# Substitutions in a minibinder against a Microvirga nuclear transport factor 2 family protein

Target sequence: MPMTRTGALVAGLLFWGVSGPAAGQTMPAEQLMEADRAFNAMGQREGVGKAFIAYAADAPIMLRPPNMPILGKAELVEVFSKVTDSSLTWEPLKAEIAGSQDLGYTFGRYKVHQNGEVKLHGAYVTIWKKQPDGSWKYVLDGGGATPREVQKP

Starting binder: MKVRIKIEKLPQTNPMRSAYLVKLEREEDGKELAEMVLHVTPKGEYEVEIVEGEFSEEIIKEVIKRVKKLE

The predicted pose of the binder on its target:
């Protein structure tokens, strides 16, 4: 039973299954962190109410237990147009973004300040959607008070 | 055991309600036993957000009575 063995094997393998630095590993999720930081910075500069209105997408949801949620832009504007102070501060601690790179979340902590003192700690989640103009706006926001300052996960 | 109820109005950071920070302290040594936020809606409804510990119904009623005097 002879075997034929003639055959030049041209091995032109050009792909590695090597994971290099992922192009989106840091930049897309960092965009959400920066959007949330800019959101807070506007709140401090121009007032929390204006910031929450400016950063809202077209159909925002705001969870506020034990209260009923705010549903939609018109209700959110009605409510937040009455908020004029900057007593609330917040800071994102973590972000993750979908593979589509147009939807993701920030998780963070907030503080309520009074007379130079932190009176209340809390935690929050904000869900962001990339807008047609390339900006980020929130589609969902929610959180609640914590007995102590939340630490980075 | 004797407890002290401490109530402090928070800044208006939630546009739909006033909020009061409420702490229970043990009078003996000032140890914090419990904490809640009492929310007062524009319609005058009261909603409790427990942060830590427990509040009896009797204490919650007393807190609401005191908060009504502050409004």

Every structure and binding outcome here comes from computation rather than experiment.

## Round 1: P to E at position 11, E to D at 47, E to N at 49

Modeling suggests that the binder roughly retains its affinity. E11 trades proline's packing against target S87, V112 and Q114 for a backbone hydrogen bond to Q114. D47 still touches target P66, while N49 loses the bond to target A145. A new hydrogen bond from binder E8 to target Q114 may compensate. The starting sequence remains the working design.

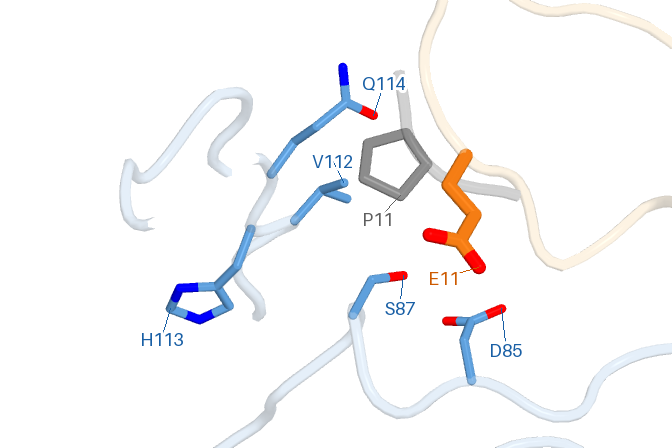
P to E at position 11 near target S87, V112 and Q114, with the old side chain gray, the new orange and target residues blue. These views use one predicted model apiece and draw its polar contacts as dashes; the text goes by what most predictions agree on, which may be fewer bonds.

## Round 2: L to Y at position 10, P to A at 11, Q to L at 12, E to W at 49

With these substitutions included, the binder is predicted to underperform the working design. They replace residues contacting target K119, V112 and A145, but no reliable pose emerges to show which matters.

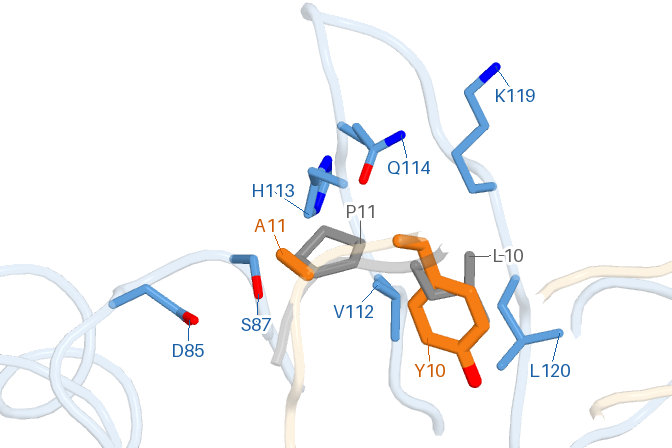
L to Y at position 10 and P to A at 11, near target V112 and K119.

## Round 3: V to A at position 51

With alanine here, the predicted association deteriorates. V51, on the binder's fourth strand, rests against target T146 and P147. The variant's placement is uncertain, but a lone methyl group probably covers too little of that surface.

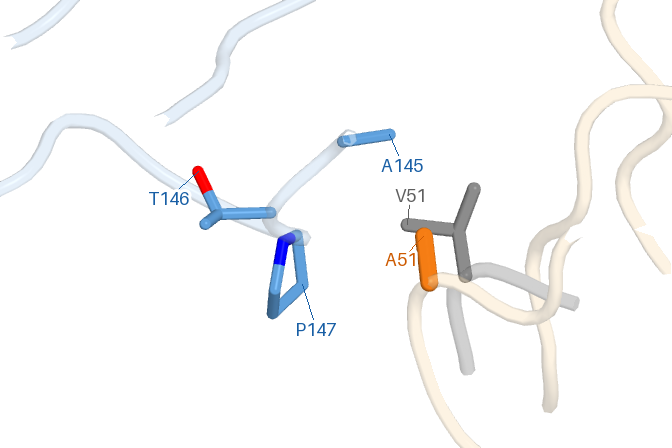
V to A at position 51, near target T146 and P147.

## Round 4: T to V at position 13, E to H at 47, V to I at 51

The predicted effect on binding is favorable, and this becomes the working design. I51 extends its packing to target A145, H47 keeps target P66, and binder N14 gains a hydrogen bond to target N67. V13 only grazes the target. No substitution can be credited alone.

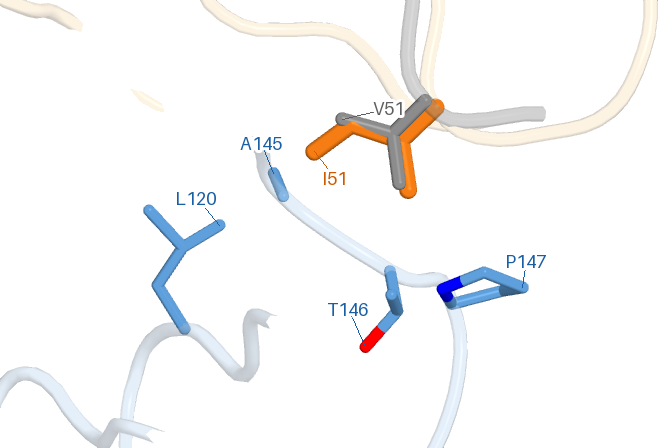
V to I at position 51, near target A145, T146 and P147.

## Round 5: N to E at position 14

Swapping in glutamate is expected to leave an about equally good binder. This loop position exchanges hydrogen bonds to target R64 and N67 for packing and a salt bridge with R64, apparently an even trade. N14 stays.

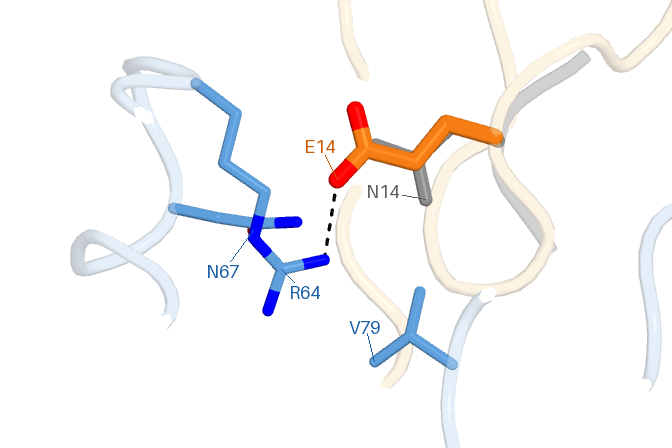
N to E at position 14, near target R64 and N67.

## Round 6: M to L at position 16

With leucine, the binder is predicted to bind more tightly. M16 packs only against target V79, whereas L16 also reaches target I70 and N67 and forms a backbone hydrogen bond to N67. The branched, less flexible side chain may seat the loop better. L16 joins the working design.

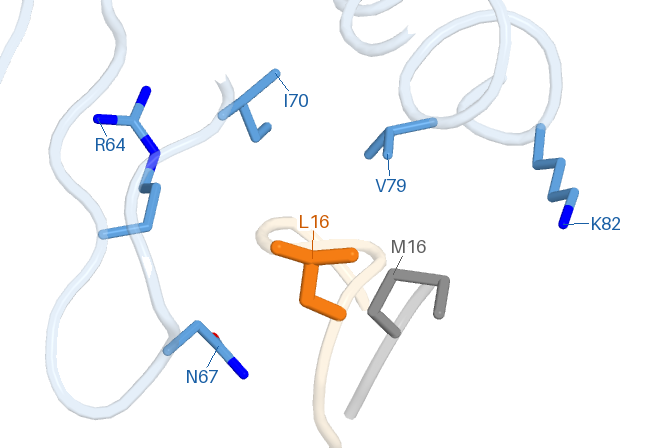
M to L at position 16, near target N67, I70 and V79.

## Round 7: E to R at position 8, L to N at 16, L to I at 21

Modeling suggests that the binder loses much of its affinity. Without a dependable pose, only chemistry guides us: R8 may repel target K119, formerly a salt-bridge partner, and polar N16 probably suits target I70 and V79 poorly.

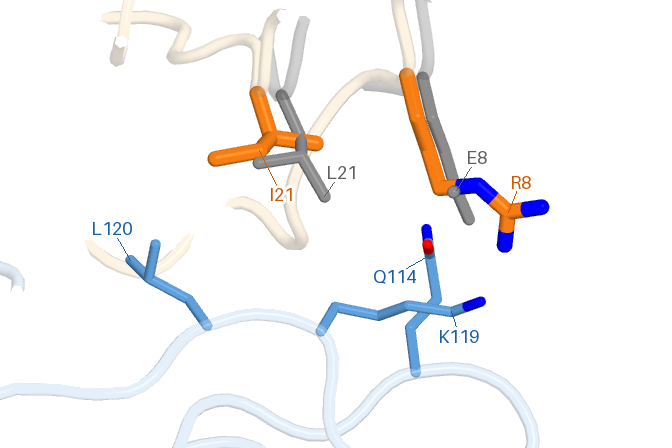
E to R at position 8 and L to I at 21, near target K119 and L120.

## Round 8: K to E at position 9, V to N at 37, E to D at 52

Carrying these substitutions, the binder is expected to fall far behind the working design. E9 and D52 preserve their predecessors' contacts. N37, on the third strand, largely leaves target L120, and binder E49 loses its bond to target A145. A polar amide facing leucine is the likeliest cause.

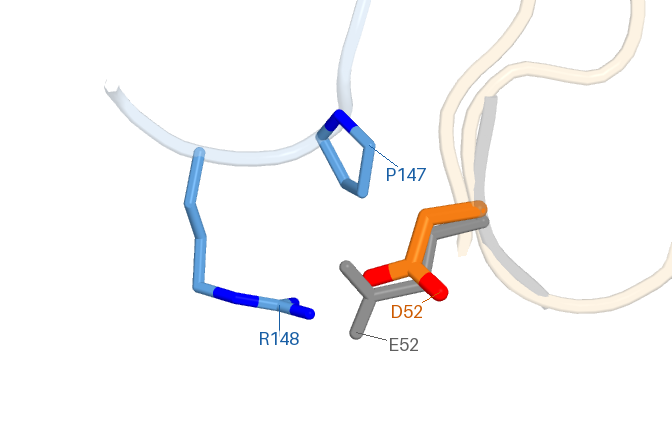
E to D at position 52, near target P147 and R148.

## Round 9: P to A at position 11, L to I at 21, E to R at 49, E to Y at 52

The modeled association deteriorates sharply, with no trustworthy pose. Possible costs include proline's packing against target V112 and the two carboxylates that engage target A145 and R148.

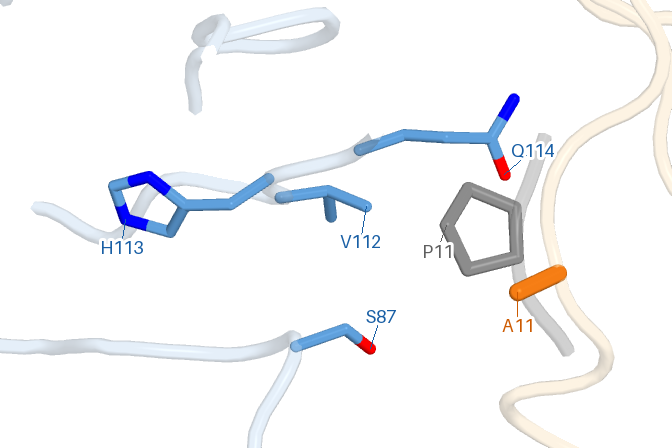
P to A at position 11, near target S87, V112 and Q114.

## Round 10: E to V at position 8, L to Y at 21, E to D at 52

The computed effect is strongly unfavorable. Target K119 loses its salt bridge with binder E8 and its packing with binder L10, while Y21 adds little. D52 also loses the bridge to target R148. Weaker charge pairing plausibly contributes.

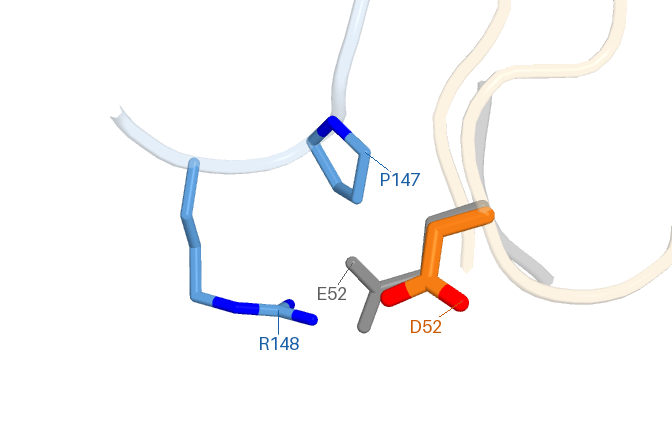
E to D at position 52, near target P147 and R148.

## Round 11: E to D at position 8, P to V at 15, I to W at 51

Swapping these in is predicted to leave a far weaker binder. Its placement is unresolved, but all three positions carry contacts in the working design, and tryptophan may be too bulky beside target T146 and P147.

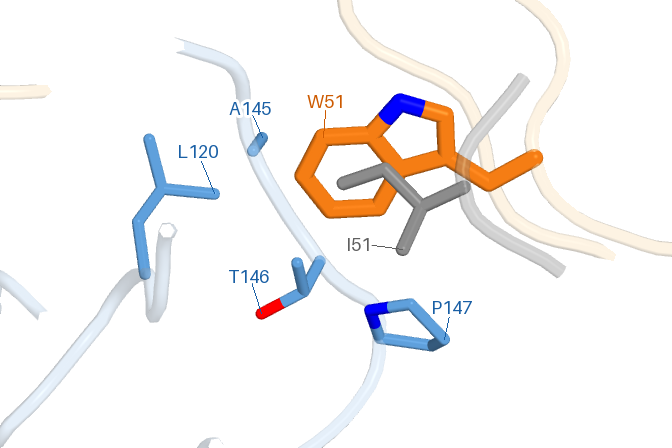
I to W at position 51, near target A145, T146 and P147.

## Round 12: L to M at position 16, H to M at 47, E to D at 52

In the model, the binder holds on much less tightly. M16 merely brushes target V79, consistent with leucine's advantage in round 6. M47 keeps target P66, but D52 loses the bridge to target R148, and binder R17 loses contacts with target R64, P65 and P66.

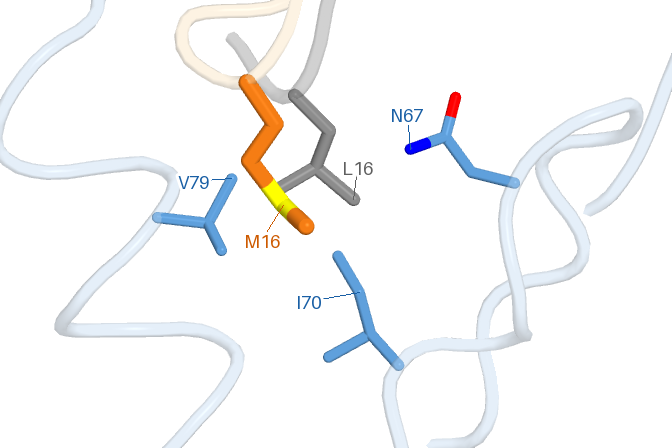
L to M at position 16, near target N67, I70 and V79.

## Round 13: E to Y at position 8, P to I at 15, L to W at 21

Modeling suggests a large loss of affinity and offers no reliable structure. Tyrosine cannot replace the salt bridge to target K119, and removing proline may loosen the loop lying against target V79, F80 and V83.

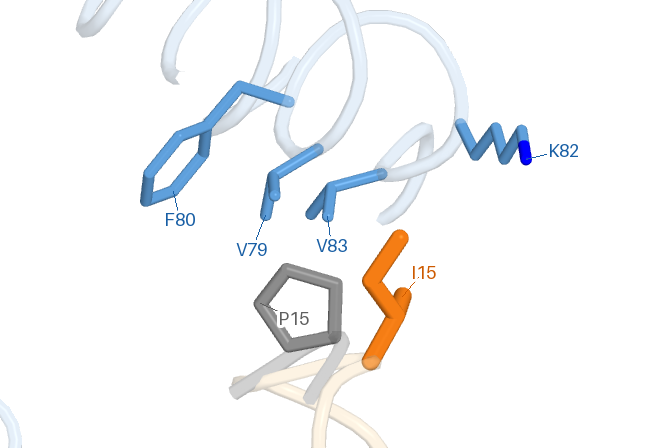
P to I at position 15, near target V79, F80 and V83.

## Round 14: R to A at position 17, I to V at 51, E to D at 52

With these included, the binder is predicted to outbind the working design, and it takes that place. V51 keeps isoleucine's contacts, A17 gives up hydrogen bonds to target R64, P65 and N67, and D52 loses the bridge to target R148. These contacts do not explain the gain, though removing a positive charge near target R64 may help.

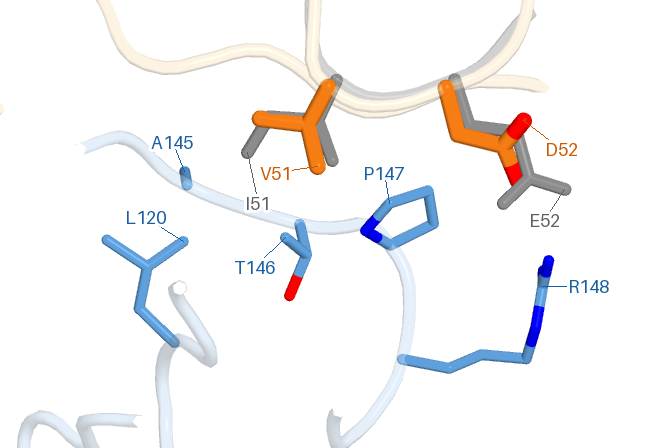
I to V at position 51 and E to D at 52, near target P147 and R148.

## Round 15: L to N at position 10, V to I at 13, L to G at 21

The predicted association worsens greatly. I13 preserves packing against target L88 and V112, but binder positions 8, 10 and 21 all stop packing against target K119. That lysine's long hydrocarbon stem seems to need nonpolar neighbors.

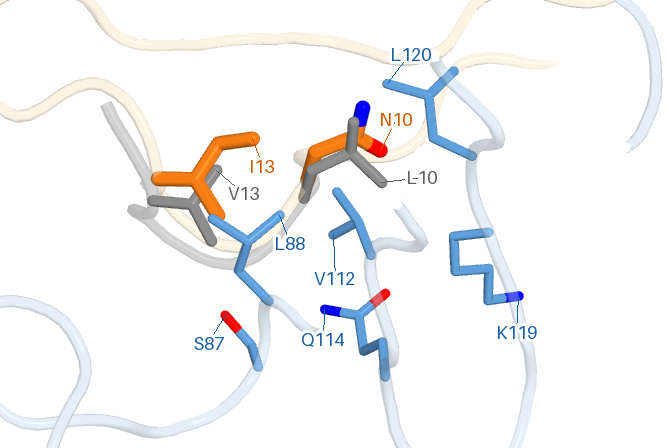
V to I at position 13 and L to N at 10, near target L88, V112 and K119.

## Round 16: L to Q at position 10, P to N at 15, T to A at 41

The modeled effect is strongly unfavorable. N15 keeps target V79 but loses F80 and V83, Q10 only skims target K119, and A41 makes no lasting contact. Polar replacements apparently weaken the loop's packing.

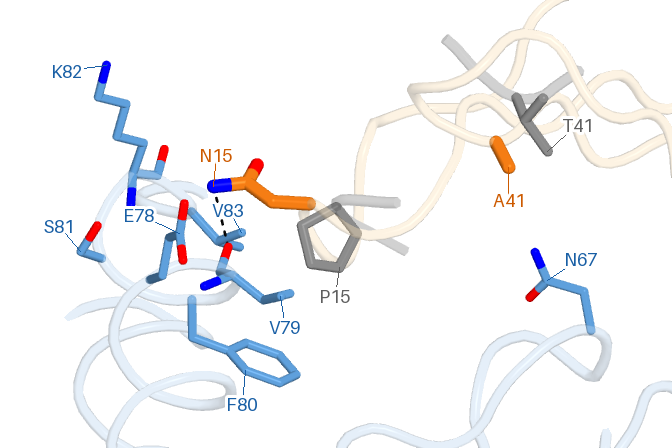
P to N at position 15 and T to A at 41, near target N67, V79, F80 and V83.

## Round 17: V to E at position 13

Swapping in glutamate is expected to leave a much weaker binder. E13 makes a backbone hydrogen bond to target R64 but abandons target L88 and V112. This isolated substitution suggests that the hydrophobic patch tolerates a carboxylate poorly.

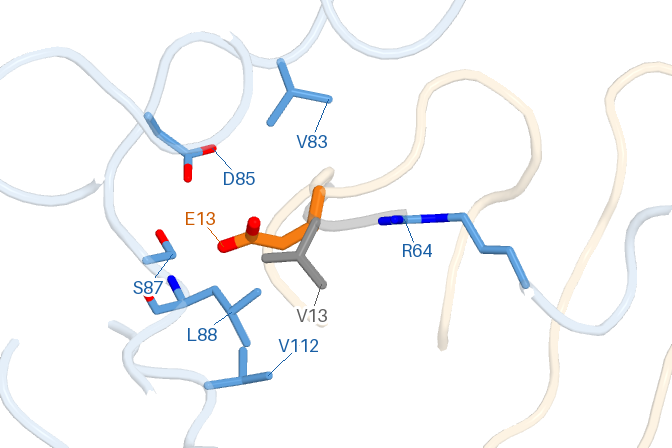
V to E at position 13, near target R64, L88 and V112.

## Round 18: N to E at position 14, L to V at 33, E to D at 57, K to R at 65

The binder is predicted to bind more tightly, and all four substitutions enter the working design. E14 forms a salt bridge with target R64 and touches P65, while binder L16 shifts from target N67 to P65 and M68. The other three positions make no steady target contact. Since E14 alone is neutral in round 5, the gain may depend on them or on the intervening changes.

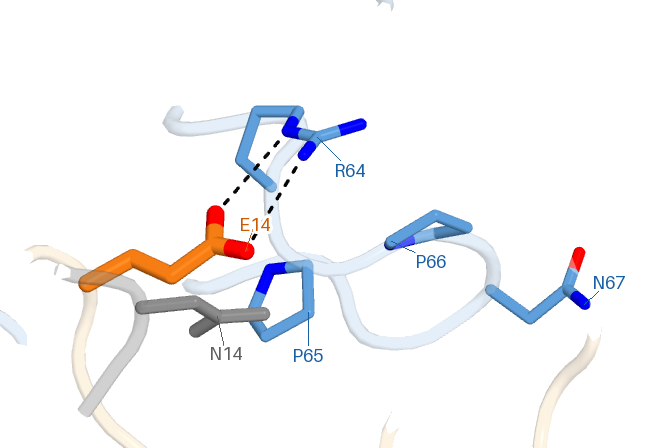
N to E at position 14, near target R64 and P65.

## Round 19: E to D at position 14, L to M at 16, E to M at 35, H to F at 47

Modeling suggests that affinity drops steeply. D14 retains the bridge to target R64, F47 moves from target M68 to P66, and M35 scarcely reaches the target. M16 loses target P65, M68 and I70, again making methionine a suspect.

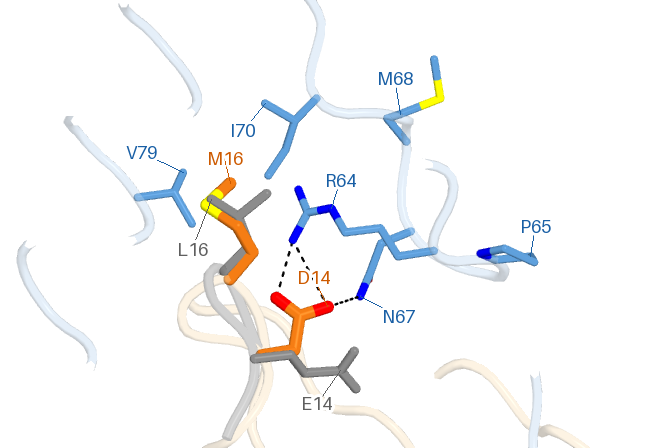
L to M at position 16 and E to D at 14, near target R64, M68, I70 and V79.

## What this target wants from a binder

The best design comes from round 18 and is predicted to bind far better than the start.

Final binder: MKVRIKIEKLPQVEPLASAYLVKLEREEDGKEVAEMVLHVTPKGEYHVEIVDGEFSDEIIKEVIRRVKKLE

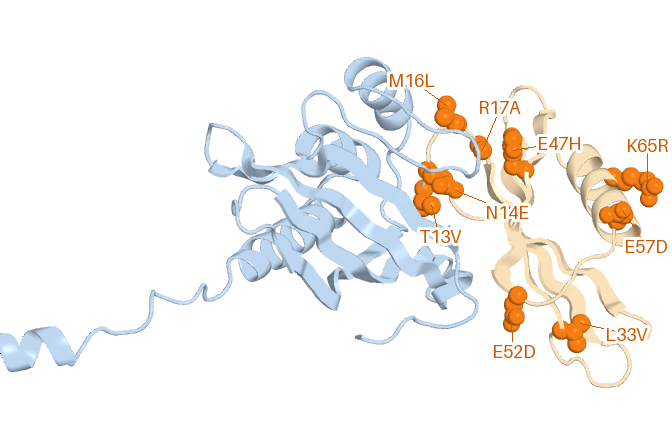
The final complex, with the target pale blue, the binder pale orange and side chains that differ from the start as orange spheres.

The predictions favor a largely nonpolar binder loop: P11 against target V112, V13 against target L88, P15 against target V79, F80 and V83, and L16 against target M68, I70 and V79. Binder positions 37 and 51 suit branched hydrophobic side chains, facing target L120 and P147 respectively.

They also favor acids beside two of the target's basic residues. Binder E8 pairs with target K119, flanked by binder L10 and L21. Binder E14 and E49 pair with target R64, and E49 also bonds to the backbone of target A145. The bridge to target R148 appears dispensable.

Single substitutions argue against glutamate at binder position 13, methionine at 16 and alanine at 51. Combined substitutions warn, less directly, against replacing E8 or P15, putting polar residues at 10 or 37, and placing glycine or large aromatics at 21.